Engineer: The target is an NTF2 fold domain-containing protein from Empedobacter: MNHIFLSLSFVFLLFNYSCGQDSKNRIALSKEAAEYQLKEVLANNKLHNIINSKDKIIKNQETLISVIEPILFDIYGKKNIEDQKPYGINDFGNYYVVNGTLDKNYIGGTFLIIIDKRNAQILKMTHGK

The starting binder is a nanobody, numbered sequentially along its chain: QVQLQESGGGLVEAGGSLRLSCLGSGLYSSLNYGGWFRQAPGKEREFVASINLKTGITNYADSVKGRFTISRDNAKNTVYLQMSSLKPEDTAVYYCAGRRYGEGNVWGQGTQVTVSS

The two are predicted to dock like this:
């Protein structure tokens, strides 16, 4: 009885401590070096949108949904956004325009999001009343 | 689990005013929206106004903008529709509605508004 409880507590403590141990055996960027990378980009607009990919980074609707839903769920609520399926999805080349839909008899608004496929820049994100 | 009861309907002359009330009971605080719909004889039920119960943001059908005002008193579990400059075309049964995300509307039983010329 007491031996089992001590074993469970010991496993829990080891799990918590092990989260940081792997960083010492990996090539990593220090916090100071990471801050330097950020400051360089912020100081020079010409360094924005440097993306090492020859294609659009949002390549299809599946990727689109996986990118936008976590943001929409967190800001507007998961149940609210799920009520607005099926989404309207319109492809305009370099851009997706996505809107929620809602039963005509339900009260509430729907979302609108416009996203650039090339760099995943959100150009507009709103929710109706 | 949420129940809605309208009051304040009646007969009014064109150009007049009425205030409708919608009293909620049960799990009213769980609602995200309150609102009003109306149905004239032989017509489909149509949207009139809504209010987001958490933010206070309002929405109106074009036919009532500038004449009707929706408001809320969350402490009293009540939504109001102040109707002004009433027209015979506003004659309908007015239904209070509420909605919680993940569910459809819950409805009141309706109150008659009749606008005479």
């Amino acid at each position: 009885m007491n031996h089992i409880f001590l074993s469970l507590s010991f496993v829990f403590l080891l799990f918590n401590y092990s989260c940081g141990q792997d960083s010492k055996n990996r090539i990593a960027l220090s916090k100071e070096a990471a801050e330097y990378q950020l400051k360089e980009v912020l100081a020079n607009n010409k360094l924005h949108n440097i993306i090492n990919s020859k294609d659009k980074i949002i390549k299809n609707q599946e990727t689109l949904i996986s990118v936008i839903e976590p943001i929409l769920f967190d800001i507007y609520g998961k149940k609210n956004i799920e009520d607005q399926k099926p989404y309207g999805i319109n492809d305009f080349g370099n851009y997706y325009v996505v809107n929620g839909t809602l039963d005509k008899n339900y009260i509430g608004g729907t979302f609108l999001i416009i996203i650039d496929k090339r760099n995943a820049q959100i150009l507009k994100m709103t929710h109706g009343k | 689990q949420v129940q809605l009861q309208e009051s304040g309907g009646g007969l009014v002359e064109a150009g007049g005013s009425l205030r409708l009330s919608c009293l909620g009971s049960g799990l009213y605080s769980s609602l995200n929206y309150g609102g009003w719909f109306r149905q004239a004889p032989g017509k489909e039920r149509e949207f009139v106004a809504s209010i987001n119960l958490k933010t206070g943001i309002t929405n109106y059908a074009d036919s009532v903008k500038g004449r009707f005002t929706i408001s809320r008193d969350n402490a009293k579990n009540t939504v109001y529709l102040q109707m002004s400059s009433l027209k015979p075309e506003d004659t309908a049964v007015y239904y209070c509605a509420g909605r919680r995300y993940g569910e459809g509307n819950v409805w009141g039983q309706g109150t008659q508004v009749t606008v005479s010329s």

How does it sit?

Analyst: Every structure and outcome here is a computed prediction, untested by experiment. The nanobody lies against a target loop, with binder Y33, F37, F47, S50 and R99 around target I107. In CDR3, R99 forms a salt bridge with target D83, while Y101 rests against the target's helical K79 and N80. CDR2 meets the target's terminal K129, and framework E44 pairs with target K104.

Engineer: What does Y101F/E103T do in CDR3?

Analyst: It gives a predicted gain, and both swaps carry forward. F101 keeps tyrosine's contacts with target K79 and N80, so the hydroxyl seems dispensable. T103, like the glutamate, only grazes target D83 and Y106. Removing a negative charge near D83 may help, but neither swap is tested alone. Elsewhere, binder A97 picks up target I107, while F47 loses it and Y33 lets go of target K129.

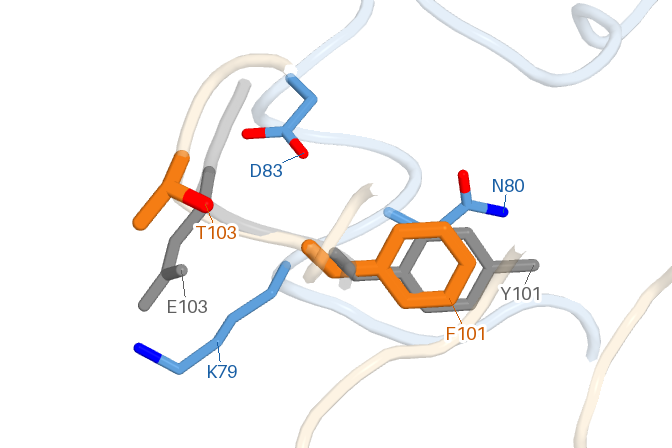
Y101F/E103T beside target K79, N80 and D83, with old side chains gray, new ones orange and target residues blue. In every panel, a dashed line is a polar contact in that particular model; only those that persist from model to model count as bonds in the text.

Engineer: And G34Y/G98S, in CDR1 and CDR3?

Analyst: The result is a large predicted loss against the best design so far. Both glycines sit at the edge of target I107, and the mutant has no reliable placement. Added side chains may crowd that spot, though either swap could be responsible.

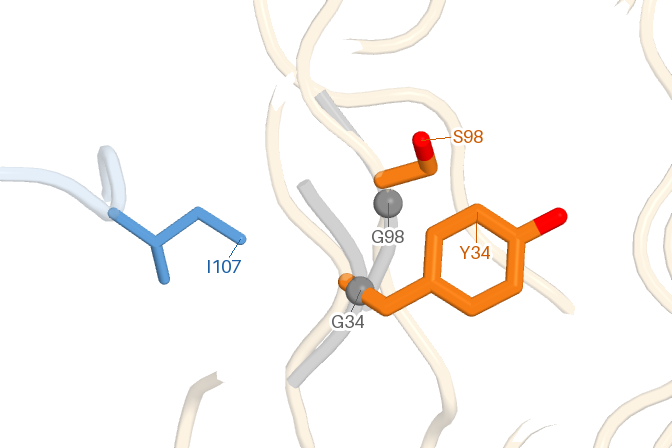
G34Y/G98S near target I107.

Engineer: What about N105Q in the binder's CDR3?

Analyst: That is a predicted gain, and it stays. Glutamine keeps asparagine's hydrogen bonds to the backbone of target N105 and I107, and adds packing against Y106 and I107. Its extra methylene plausibly lets it lie along the loop while the amide still reaches its partners.

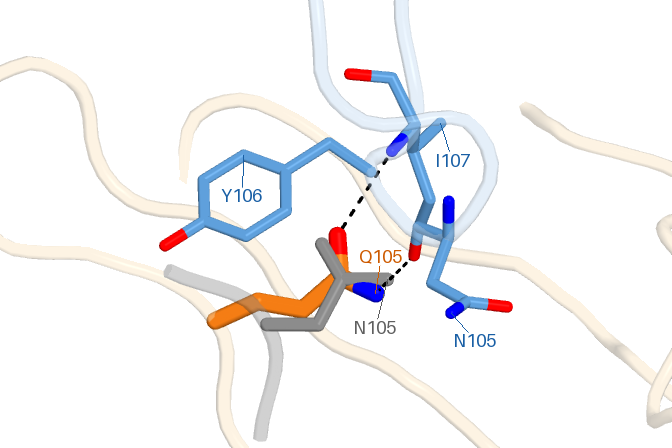
Binder N105Q with target N105, Y106 and I107.

Engineer: How does Y33F/N59R fare?

Analyst: It brings a large predicted loss. In CDR1, F33 retains the contacts with target I107 and G108 and adds K129. In CDR2, asparagine 59 rests against K129, but arginine finds no lasting partner, perhaps because the positive charges repel. Binder F101 also loses target K79. The two swaps cannot be separated.

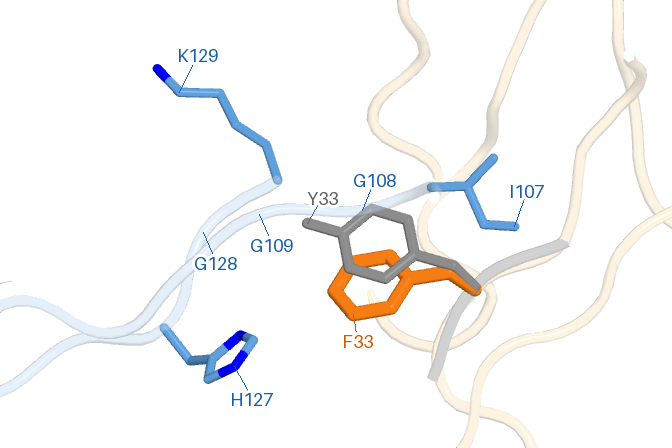
Y33F with target I107 to G109 and H127 to K129, the old binder overlaid on the new pose.

Engineer: And Y33V/F101Y?

Analyst: This too is a large predicted loss. V33 still touches target I107 and G108, and Y101 still touches K79 and N80, so the contacts do not explain it. Valine may cover the loop less well than a ring, but the restored hydroxyl at 101 could also matter.

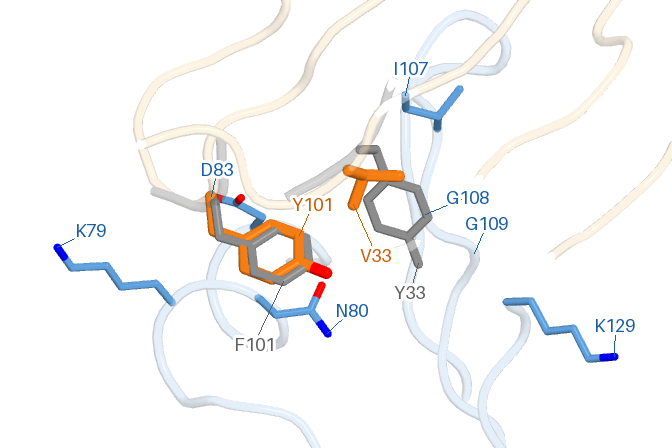
Y33V/F101Y with target K79, N80, D83, I107 to G109 and K129.

Engineer: What happens with G34A?

Analyst: A predicted loss follows. Alanine brushes target I107 just as glycine does, and binder Y33 even regains contact with target K129. The contacts offer no clear cause. Position 34 may need glycine's small size or backbone freedom, which would also fit the tyrosine mutant.

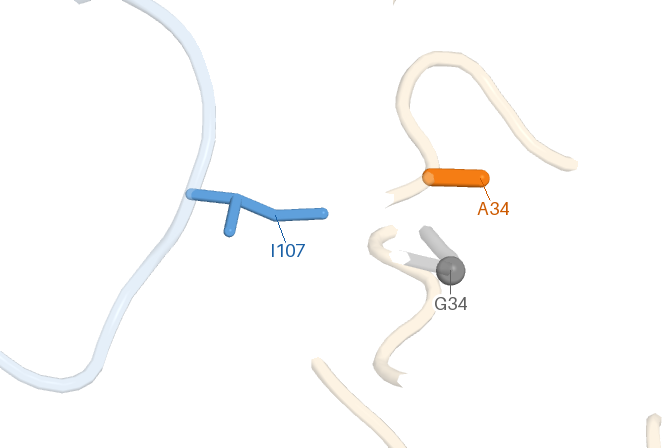
G34A near target I107.

Engineer: What does N52F/G104P do?

Analyst: The pair yields a predicted gain and joins the best design so far. CDR2 position 52 has no consistent target contact before or after, and CDR3 position 104 only skims target Y106 either way. Binder Q105, however, gains a backbone hydrogen bond to Y106. Proline may stiffen CDR3 in a useful shape, although F52 could contribute indirectly.

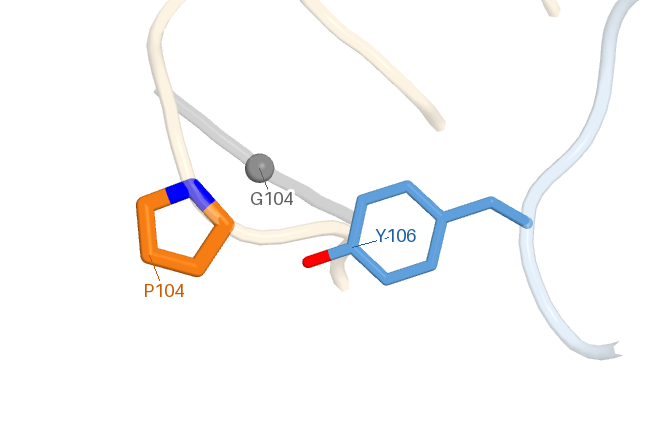
G104P beside target Y106.

Engineer: And Q105Y?

Analyst: Here the predicted loss is large. Glutamine hydrogen-bonds along target N105 to I107 and lies against Y106 and I107, whereas the tyrosine mutant has no dependable pose. A rigid ring probably cannot reproduce the fit of a slim, flexible amide.

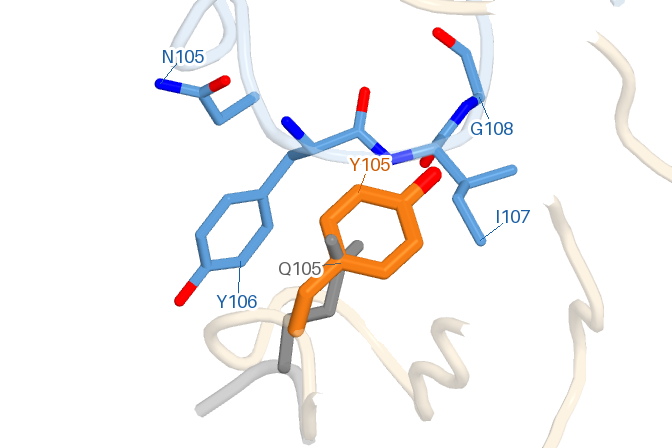
Q105Y overlaid on the earlier design's pose, with target N105 to G108.

Engineer: How about S50K/G98I, in CDR2 and CDR3?

Analyst: They produce a large predicted loss. Both original residues are small and lightly touch target I107, and the mutant cannot be placed with confidence. Burying lysine's charge or fitting isoleucine's bulk there could each be costly.

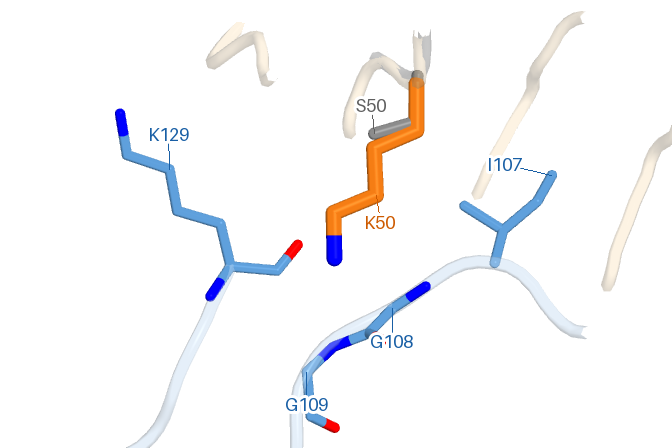
S50K overlaid on the earlier design's pose, with target I107 to G109 and K129.

Engineer: What about T58L in CDR2?

Analyst: The prediction is essentially unchanged, so threonine stays. Its backbone hydrogen bond to target K129 gives way to a glancing contact with leucine, which suggests that this bond is not crucial by itself.

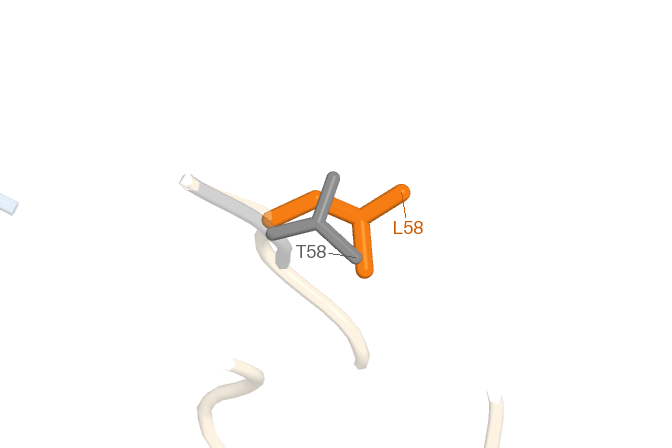
T58L, with no target residue close enough to be drawn.

Engineer: And S50W/Q105K?

Analyst: That mutant shows a large predicted loss. Serine's light contact with target I107 and glutamine's hydrogen bonds to the loop give way to an uncertain pose. Tryptophan may be too bulky, and lysine cannot both donate and accept hydrogen bonds as an amide does. Either could explain it.

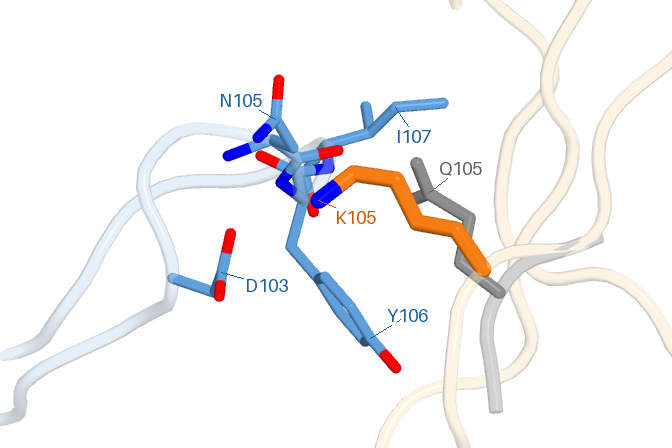
Q105K overlaid on the earlier design's pose, with target D103, N105, Y106 and I107.

Engineer: What does G102S do in CDR3?

Analyst: It causes a large predicted loss. Serine keeps the backbone hydrogen bond to target D83, but binder Y33 and T58 lose their hydrogen bonds to target K129, including one that Y33 has recovered along the way. Glycine may allow a turn that seats the whole nanobody, so replacing it is felt farther away.

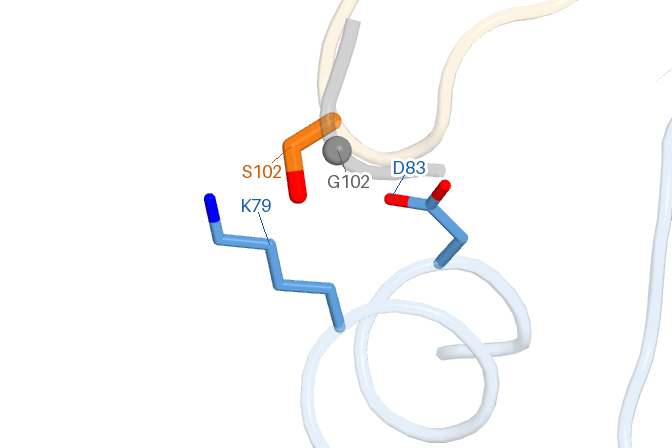
G102S with target K79 and D83.

Engineer: How does Y33S/A97F fare?

Analyst: A large predicted loss results. Y33 covers target I107 and G108 and bonds to the K129 backbone, while A97 in CDR3 nestles against I107. The mutant has no trustworthy placement. Serine may leave a gap, and phenylalanine may overfill the space beside I107.

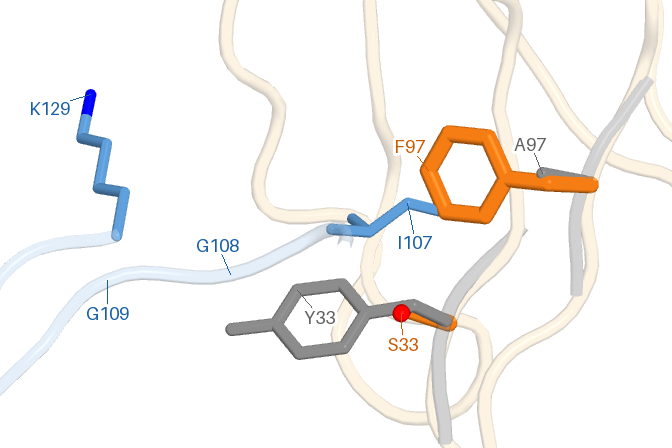
Y33S/A97F overlaid on the earlier design's pose, with target I107 to G109 and K129.

Engineer: And A97V/R99Y?

Analyst: The predicted loss is again large. V97 still meets target I107. Y99 touches target Y106 to G108, but trades the D83 salt bridge for a hydrogen bond and drops both the L102 contact and the bond to the I107 backbone. Binder F47 and S50 gain contact with I107, while Y33, I57 and T58 lose links to K129. The added packing seems not to compensate, though valine may share the blame.

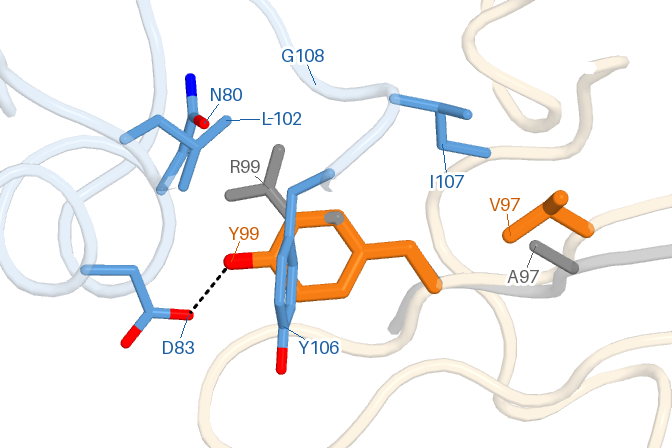
A97V/R99Y with target N80, D83, L102 and Y106 to G108.

Engineer: What about R99Q?

Analyst: It leads to a large predicted loss. Arginine pairs with target D83, lies against L102 and Y106, and bonds to the I107 backbone. With glutamine, the pose becomes unreliable. Together with the tyrosine mutant, this suggests that both arginine's reach and its charge matter.

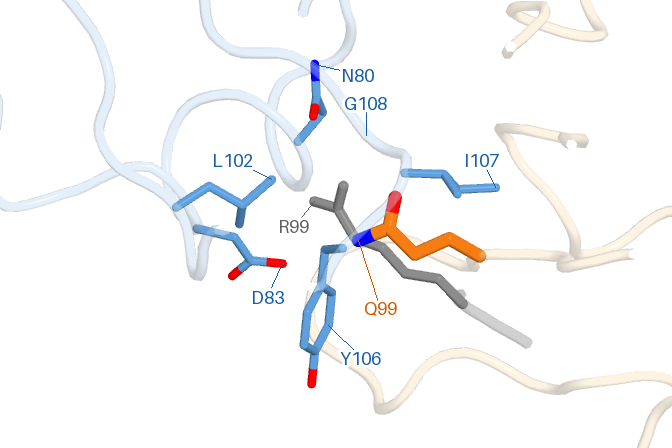
R99Q with target N80, D83, L102 and Y106 to G108.

Engineer: Which design comes out best overall?

Analyst: The one carrying N52F/Y101F/E103T/G104P/N105Q, a large predicted gain over the start, with a confidently modelled interface. Its sequence is: QVQLQESGGGLVEAGGSLRLSCLGSGLYSSLNYGGWFRQAPGKEREFVASIFLKTGITNYADSVKGRFTISRDNAKNTVYLQMSSLKPEDTAVYYCAGRRFGTPQVWGQGTQVTVSS

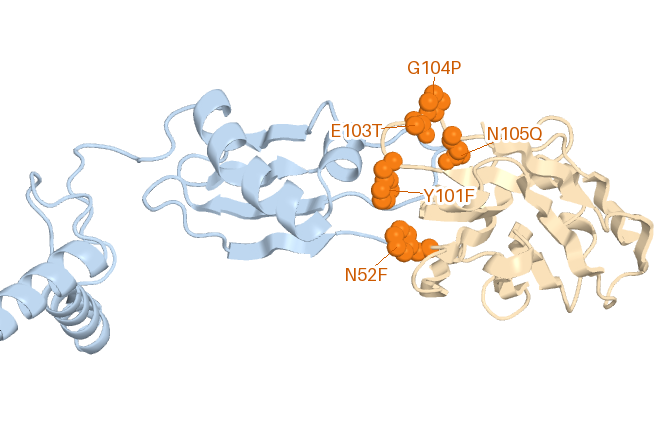
The final complex, with the target pale blue, the binder pale orange and side chains that differ from the start as orange spheres.

Engineer: What does this target want from a binder?

Analyst: The predictions favor a close fit around the loop bearing target I107. Single swaps support arginine at binder 99 to bridge target D83 and the loop, glutamine at 105 to follow the loop's backbone, and glycine at 34 and 102.

Paired swaps, less conclusively, favor tyrosine at 33, small residues at 50, 97 and 98, and phenylalanine at 101 against target K79 and N80, alongside F52, T103 and P104. Binder F37 against the loop and E44 against target K104 persist but are untested, while position 58 tolerates leucine.

The predictions argue against crowding target I107, removing the charge that meets D83, or replacing the amide at binder 105 with a ring. More tentatively, they discourage a positive charge beside target K129.